The target is a CMP/dCMP-type deaminase domain-containing protein from a marine sediment metagenome.

Target sequence: MNTDTFKYEAMLQSTRSIYKQPMGAVVVCKGQIVGRGFNKVHSTGVPRLDGRHAEREALNNTTAKYRKNSTIYVCRLAKDGSLALAKPCHACYTVMKKMGVKYVWFSTSSDWIRMIL

Starting minibinder sequence: QEEEEEEEEEEEGLSEEGQELAREAEEIVEEARETGNVEEAFYKLVRISRRAGRKNWRLRERAFYRVLRILEAQ

Computed backbone of the complex, before any changes:
């Protein structure tokens, strides 16, 4: 399938979030989605600033053997429903690199950008 | 680690609010089928999601995939 499909899948995951800054991610290996996630509110209602990123959730839901040489797609939505910047933070970048993720696609306000890890 | 609760409803047996969301989603999918403009359809479905929050997520997911199938057929 083309990369537009996976971008829309990440966007769908973003719609599951009730955060002010909703984010979603999908992990793709060999043309198939092998993990999905969105940023979540802590069960006590307090947002976790450092531990519940969409990319981390998607990777946690991916079996370890499928993380190597995978591509992750990360989306963020603006208030009006348009795309917004979802570039991974340094900590997420480091974790993904250690896990063997090869490519990261992330949304911006106008486009999608690919990073090579 | 704590889990987030999520409320889901099937299309049948929906509340009045859920029935309105179902009709709105169906109109969006039908318009996309007729016009081929899937980007606008995805945007409209995202806007519904921002308005509805957690409610009726499976209904919106189904509509989203119907539009995705239109895109894949192009």

All structures and changes in binding described here are computed, not measured.

The first step combines the binder mutations Glu3Gln, Phe64Ile and Glu72Phe. On helix 3, Phe64 rests against target Tyr8, Met11 and Leu12, and Glu72 grazes target Met1 and Thr5. Loop residue Glu3 makes no lasting contact. Applied to this binder, the mutations are predicted to be highly detrimental to binding. No reliable complex emerges. Losing the ring at 64 for a short, branched side chain may contribute, but the three effects cannot be separated. The starting design remains the template, the best design so far.

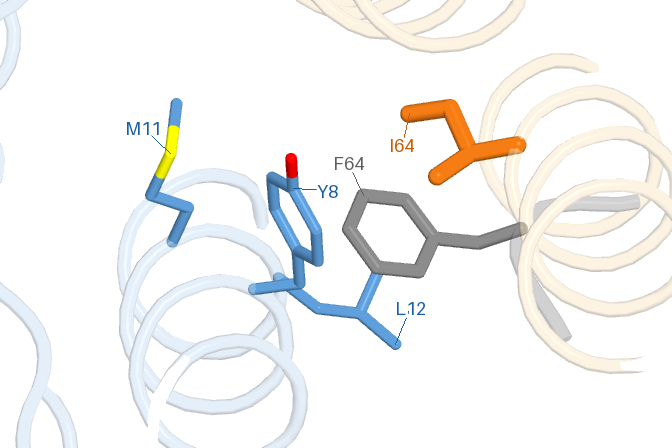
Phe64Ile beside target Tyr8, Met11 and Leu12, with the old side chain gray, the new one orange and target residues blue. Throughout, dashed lines are the polar contacts of just the one model drawn; a bond that most other predictions lack is treated as absent in the text.

Next come Tyr43Phe on helix 2 and Leu68Ile and Leu71His on helix 3. Tyr43 lies against target Gly81 and Ser82, Leu68 against target Thr5, and Leu71 against target Tyr8. This variant is predicted to be affinity-enhancing. Phe43 now meets target Met11 and Leu83, a greasy patch that plausibly suits a ring without a hydroxyl. Ile68 contacts target Tyr8 and Glu9, while His71 keeps Tyr8 and hydrogen-bonds to the backbone of target Thr3. Elsewhere, binder Arg50 gains hydrogen bonds to the target backbone, and binder Phe64 leaves target Tyr8 and Met11. All three mutations enter the template, sharing the credit.

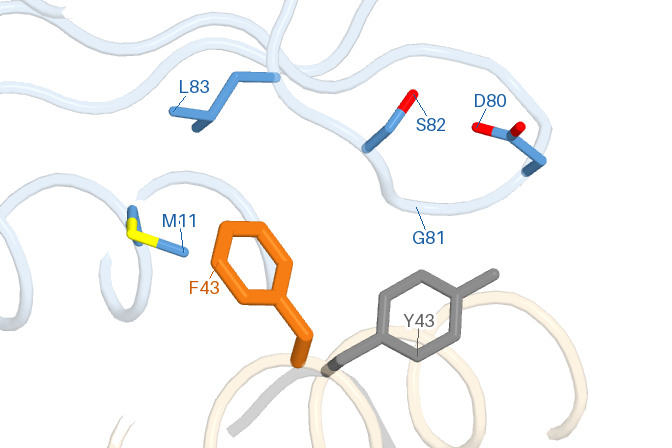
Tyr43Phe with target Met11, Gly81, Ser82 and Leu83.

Arg50Glu reverses a charge on helix 2, where the arginine touches target Pro22 and Lys79 and hydrogen-bonds to the backbone of target Ala78 and Lys79. The predicted consequence is that binding worsens sharply. The binder cannot be placed with confidence, perhaps because a carboxylate cannot donate hydrogen bonds and sits poorly among backbone carbonyls. The template keeps Arg50.

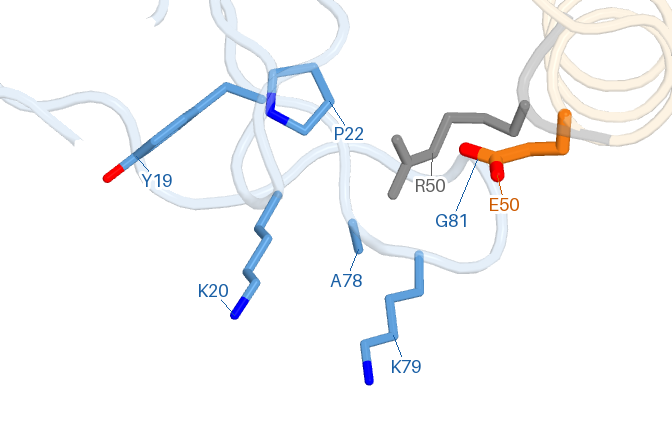
Arg50Glu with target Pro22, Ala78 and Lys79.

Arg47His and Ile68His put a histidine on helices 2 and 3, respectively. Arg47 only brushes target Asp80, whereas Ile68 sits against target Tyr8 and Glu9. The computed change in binding is a large decrease. There is no dependable structure to inspect, but a polar ring may fit badly where isoleucine offers a compact hydrocarbon surface. Neither mutation is kept.

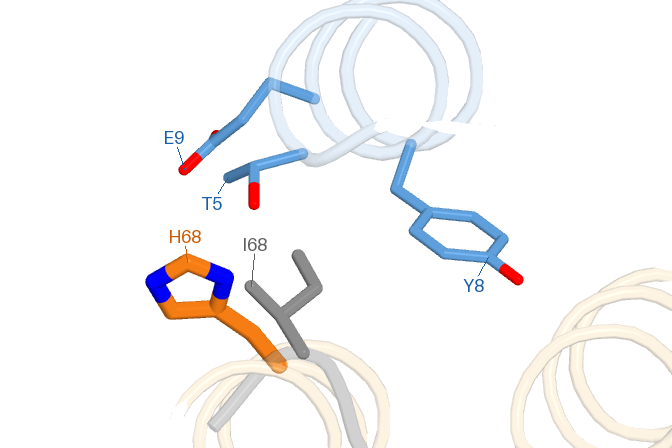
Ile68His, overlaid on the template's pose, with target Thr5, Tyr8 and Glu9.

The following step pairs Phe42Val with Glu72Met. Phe42, on helix 2, contacts target Tyr8 and Met11, and Glu72 contacts target Thr5. Versus the template, the pair is predicted to bind far worse. Val42 keeps both partners and Met72 adds target Met1, but binder Arg50 loses its bond to target Ala78 and binder Phe64 leaves target Thr15. Valine, short and branched next to the backbone, may support the helix and its packing poorly. The template stands.

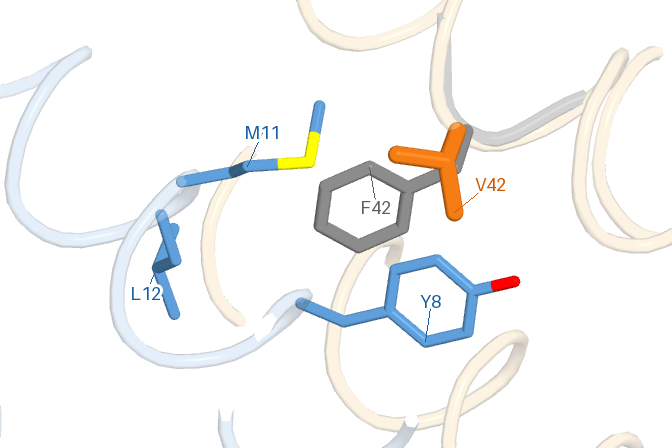
Phe42Val with target Tyr8, Met11 and Leu12.

Phe43Ile and His71Ser replace two rings. Phe43 covers target Met11 and Leu83, while His71 engages target Thr3 and Tyr8. In this binder, the pair is expected to be very harmful to binding. Ile43 has no stable contact, and Ser71 retains Tyr8 but loses the hydrogen bond. Both probably lack the necessary reach, and a new bond from binder Arg47 to the backbone of target Asp80 does not compensate. Both mutations are dropped.

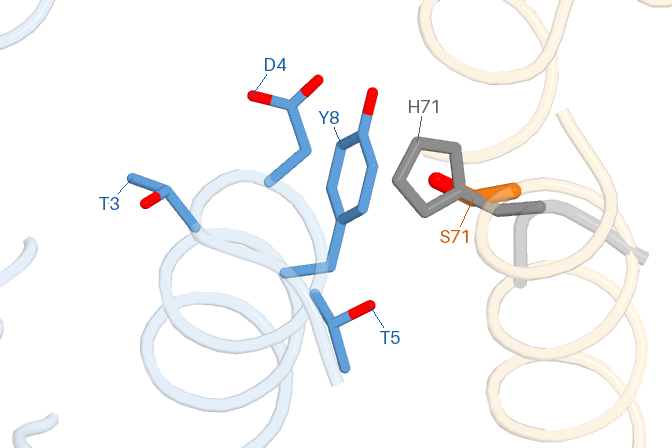
His71Ser with target Thr3, Asp4, Thr5 and Tyr8.

Glu39Ser is tried with Ile68Val. Glu39, on helix 2, skims target Met1, Thr3 and Tyr8, and Ile68 leans on target Tyr8 and Glu9. The prediction classes this variant as strongly affinity-lowering. It yields no trustworthy bound arrangement. Valine is one carbon smaller than isoleucine and might leave a gap, although the serine could also be responsible. The template is unchanged.

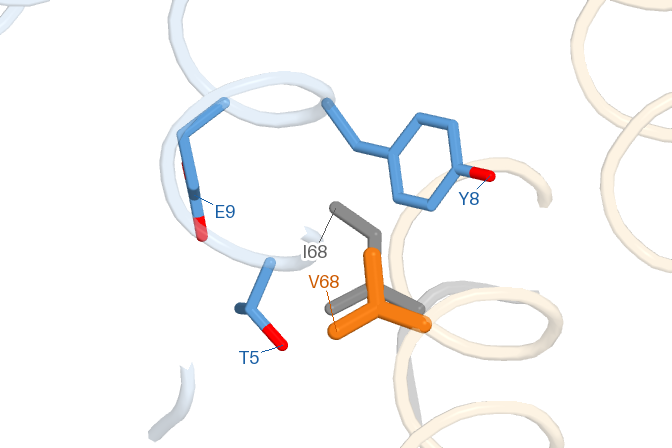
Ile68Val with target Thr5, Tyr8 and Glu9.

Arg50Lys swaps one positive side chain for another, where arginine engages target Pro22, Ala78 and Lys79. The modelled result is that binding worsens greatly, and no convincing complex forms. Positive charge alone is evidently insufficient. Lysine may bring the cost of burying a charge without reproducing the hydrogen bonds of arginine's broad guanidinium group. It is not adopted.

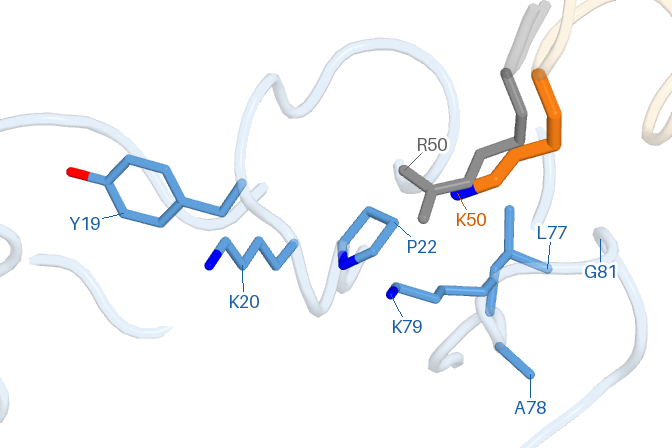
Arg50Lys with target Pro22, Leu77, Ala78 and Lys79.

Phe42Met and Phe64Met come together. In the template, Phe42 touches target Tyr8 and Met11, and Phe64 touches target Leu12 and Thr15. The predicted change in binding is an increase. Each methionine keeps the same partners. Binder Val46 gains target Met11, while binder Ser49 loses target Thr15 and binder Arg50 loses target Pro22 and Ala78. These contacts do not explain the gain, though flexible, unbranched side chains may settle more comfortably against the target helix. Both join the template.

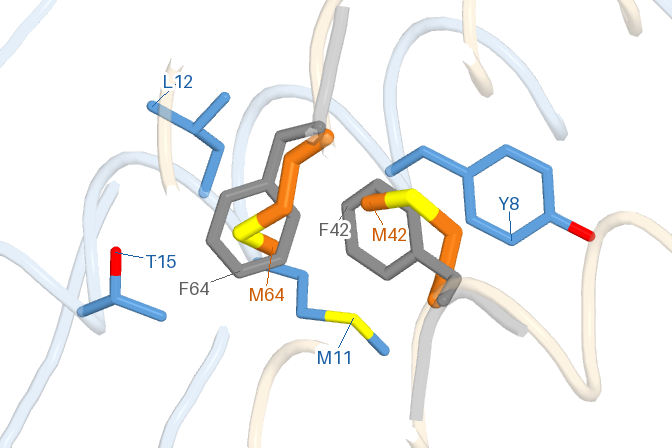
Phe42Met and Phe64Met with target Tyr8, Met11, Leu12 and Thr15.

Another step introduces Val46Tyr, Arg60Gln and Glu72Asp. Val46, on helix 2, nestles against target Met11 and Gly81. On helix 3, Arg60 meets target Thr15 and Glu72 meets target Thr5. Compared with the template, this variant is expected to bind much worse. Its placement on the target is uncertain. Tyrosine may be too bulky for the space valine fills, but that effect is not isolated. None is retained.

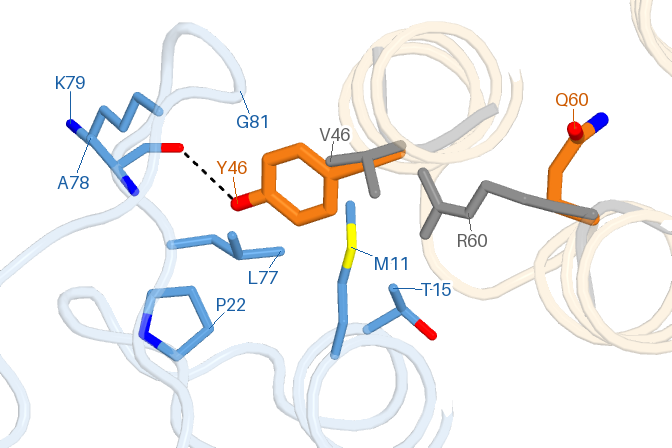
Val46Tyr and Arg60Gln with target Met11, Thr15, Leu77 and Gly81.

Arg50Met replaces an arginine that now hydrogen-bonds to the backbone of target Lys79. Applied alone, it is predicted to be beneficial for binding. Met50 trades that bond for contact with target Leu77. Binder Ser49 regains target Thr15, while binder Met42 and Val46 lose target Met11. Unlike glutamate or lysine, methionine has no charge to bury, so hydrophobic packing probably more than repays the lost bond. Met50 enters the template.

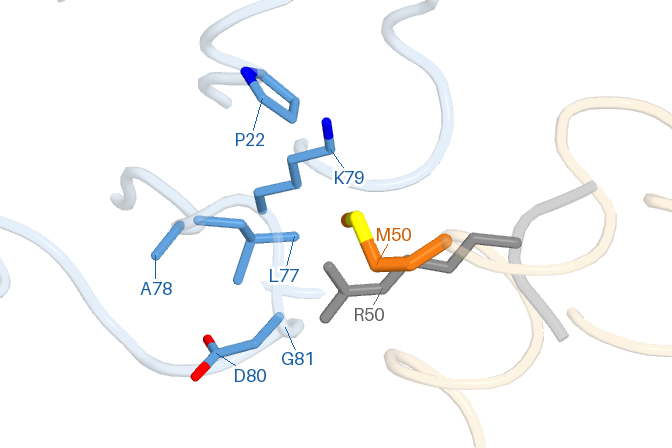
Arg50Met, with the earlier binder overlaid on the new pose, near target Pro22, Leu77 and Lys79.

Glu12Lys accompanies Tyr65Arg. Loop residue Glu12 has no steady partner, and Tyr65, on helix 3, lies on target Leu12. The variant is modelled as roughly affinity-preserving. Lys12 stays free, and binder Met50 adds target Lys79. Arg65 keeps Leu12 and forms a salt bridge with target Glu9, but it also approaches target Arg36, so attraction and repulsion may cancel. The template stays as it is.

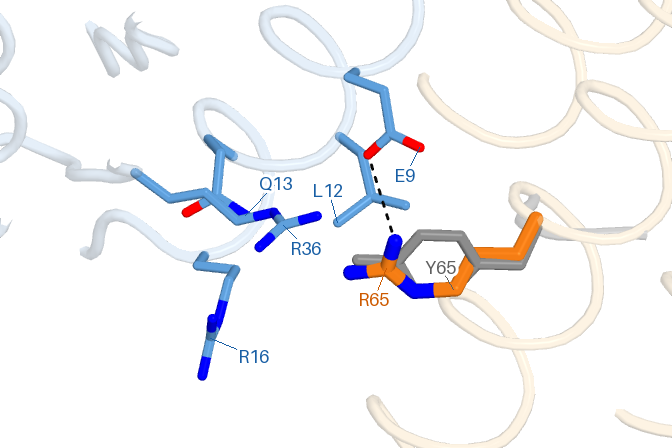
Tyr65Arg with target Glu9, Leu12 and Arg36.

Glu26Asn, Asn37Asp and Glu39Lys follow. Glu26 on helix 1 and Asn37 in a loop make no sustained contact, and Glu39 just reaches target Tyr8. The predicted consequence is that binding holds about level. Lys39 likewise only grazes Tyr8, the other two remain unengaged, and binder Met50 again picks up target Lys79. These positions seem too peripheral for their charges to matter much. The template is retained.

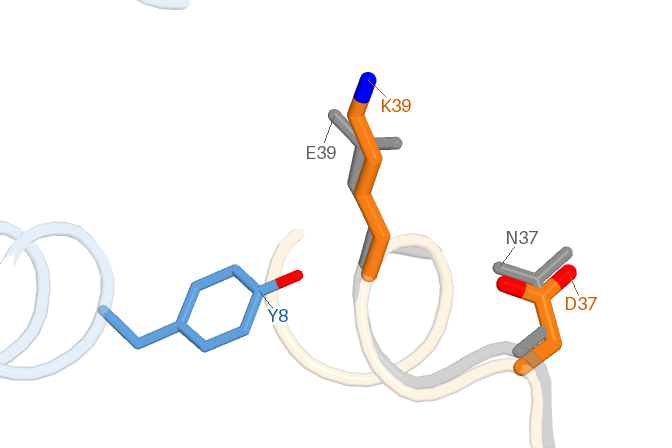
Glu39Lys and Asn37Asp with target Tyr8.

The next step makes Gln1Asn, Arg54Gln and His71Leu. Of the two loop residues, Gln1 has no regular partner and Arg54 touches target Ile18. His71 contacts target Asn2, Asp4, Thr5 and Tyr8, now hydrogen-bonding to Asn2. The computed change in binding is essentially none. Leu71 keeps those neighbours without the bond, while Gln54 keeps Ile18 and bonds to the backbone of target Thr15. One bond may offset the other, or packing may matter most at 71. Nothing is carried forward.

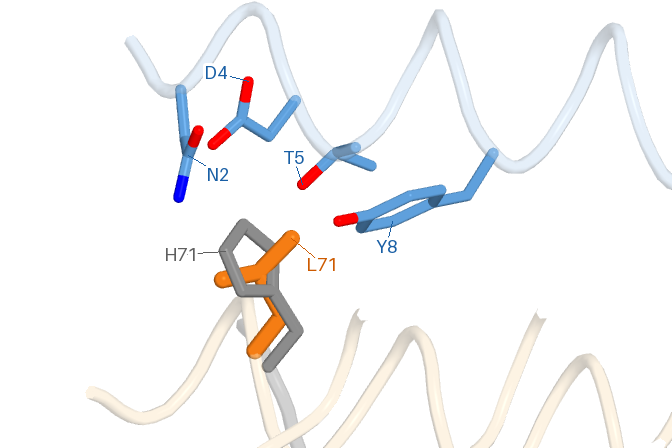
His71Leu with target Asn2, Asp4, Thr5 and Tyr8.

Gln1Tyr, Glu61Asp and His71Phe are then combined. Gln1 is unengaged, and His71 holds the target's N-terminal segment. Glu61, on helix 3, lies against target Leu12 and Arg16, forming a salt bridge with the latter. Against the template, the variant is predicted to bind far worse. Tyr1 finds no partner, Asp61 keeps the salt bridge but loses the packing, and Phe71 keeps the packing but loses the hydrogen bond. The shorter acid or the larger ring could be to blame. All three are discarded.

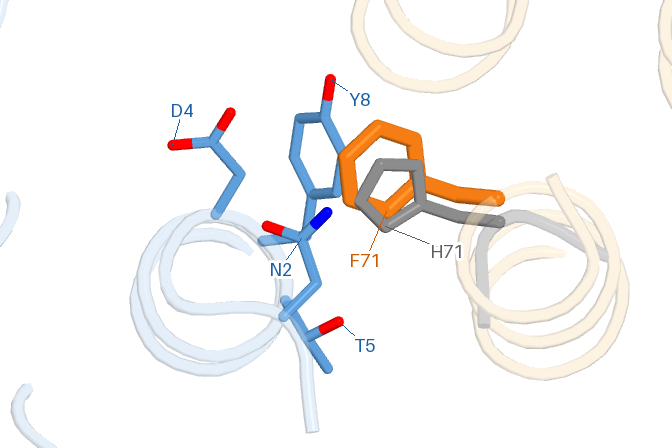
His71Phe with target Asn2, Asp4, Thr5 and Tyr8.

Glu4Ala, in a loop with no stable hold on the target at that position, joins Arg47Glu and Ser49Pro on helix 2. Arg47 brushes target Asp80, and Ser49 meets target Thr15. Together they are predicted to be severely detrimental to binding. Pro49 loses Thr15 and binder Arg54 loses target Ile18, although binder Met42 and Val46 regain target Met11. Proline probably distorts the helix, and Glu47 may repel the nearby Asp80. The template is kept.

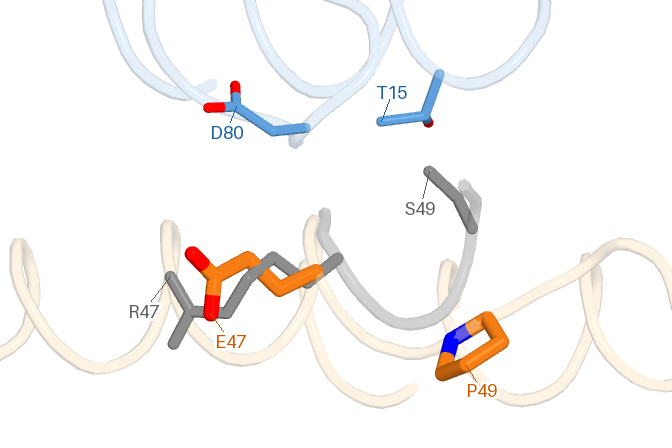
Arg47Glu and Ser49Pro with target Thr15 and Asp80.

Met42Glu is paired with His71Leu. Both original residues touch target Tyr8, and His71 also engages target Asn2, Asp4 and Thr5. This variant is computed to be strongly affinity-lowering, with no credible bound structure. Because Leu71 is tolerated in an earlier combination, suspicion falls on Glu42, which puts a charge at a hydrophobic contact. Neither enters the template.

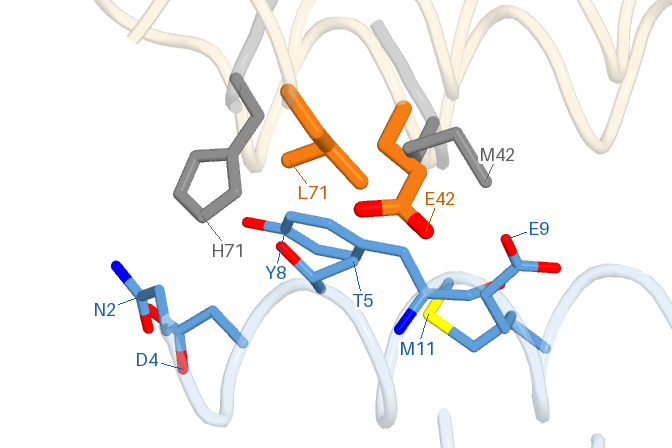
His71Leu and Met42Glu, overlaid on the template's pose, with target Asn2, Tyr8 and Met11.

Met42Ile, Tyr65Lys and His71Phe form another step. Met42 touches target Tyr8, Tyr65 touches target Leu12, and His71 holds the target's N-terminal segment. The expected result is that binding worsens markedly. Ile42 adds target Met11 and Lys65 keeps Leu12, but Phe71 loses target Thr5 and the bond to target Asn2, and binder Met64 loses target Thr15. Branching next to the backbone at 42 and phenylalanine at 71 each recur from unfavorable variants, making both suspects. The template stands.

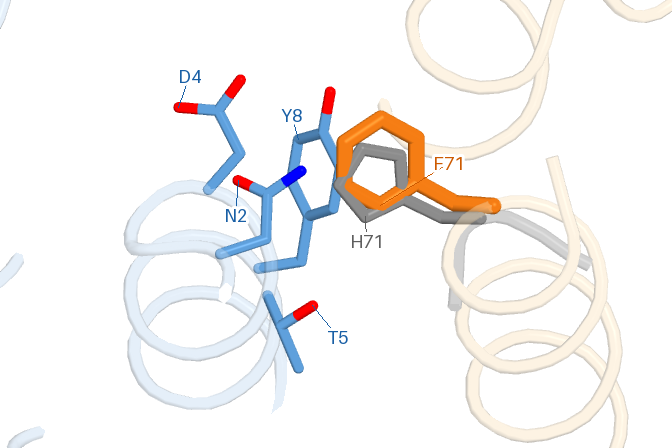
His71Phe beside target Asn2, Asp4, Thr5 and Tyr8.

The best design carries Phe42Met, Tyr43Phe, Arg50Met, Phe64Met, Leu68Ile and Leu71His. It is predicted to bind far better than the start, through a confidently modelled interface.

Final sequence: QEEEEEEEEEEEGLSEEGQELAREAEEIVEEARETGNVEEAMFKLVRISMRAGRKNWRLRERAMYRVIRIHEAQ

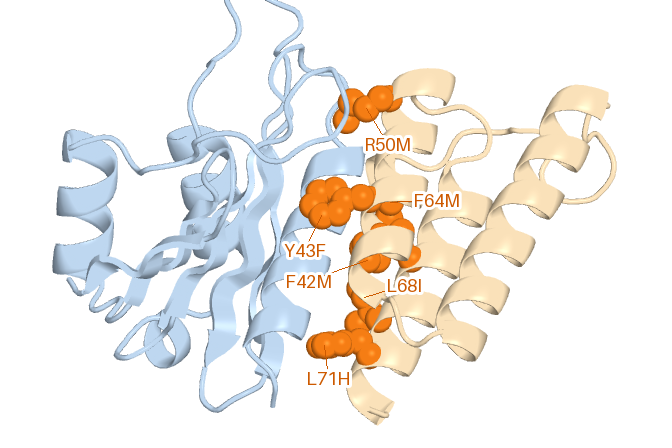
The final complex, with the target pale blue, the binder pale orange and the mutated side chains as orange spheres.

The predictions favor a largely hydrophobic face on binder helices 2 and 3, covering target Tyr8, Met11, Leu12 and Thr15 and the target loop from Leu77 to Leu83. On the binder, that means methionines at 42 and 64, phenylalanine at 43, a compact valine at 46 and isoleucine at 68, all preferences inferred from combined mutations. Methionine at 50, against target Leu77, is the only gain shown in isolation. At the edges, the favored design has His71 bonding to target Asn2, though leucine appears tolerable there, and Glu61 both packing and pairing with target Arg16.

The predictions argue against glutamate or lysine at binder position 50. Less certainly, they disfavor charge or beta-branching at 42, isoleucine at 43 or 64, bulk at 46, proline at 49, histidine or valine at 68, and serine or phenylalanine at 71. Rearranging peripheral charges brings no predicted gain.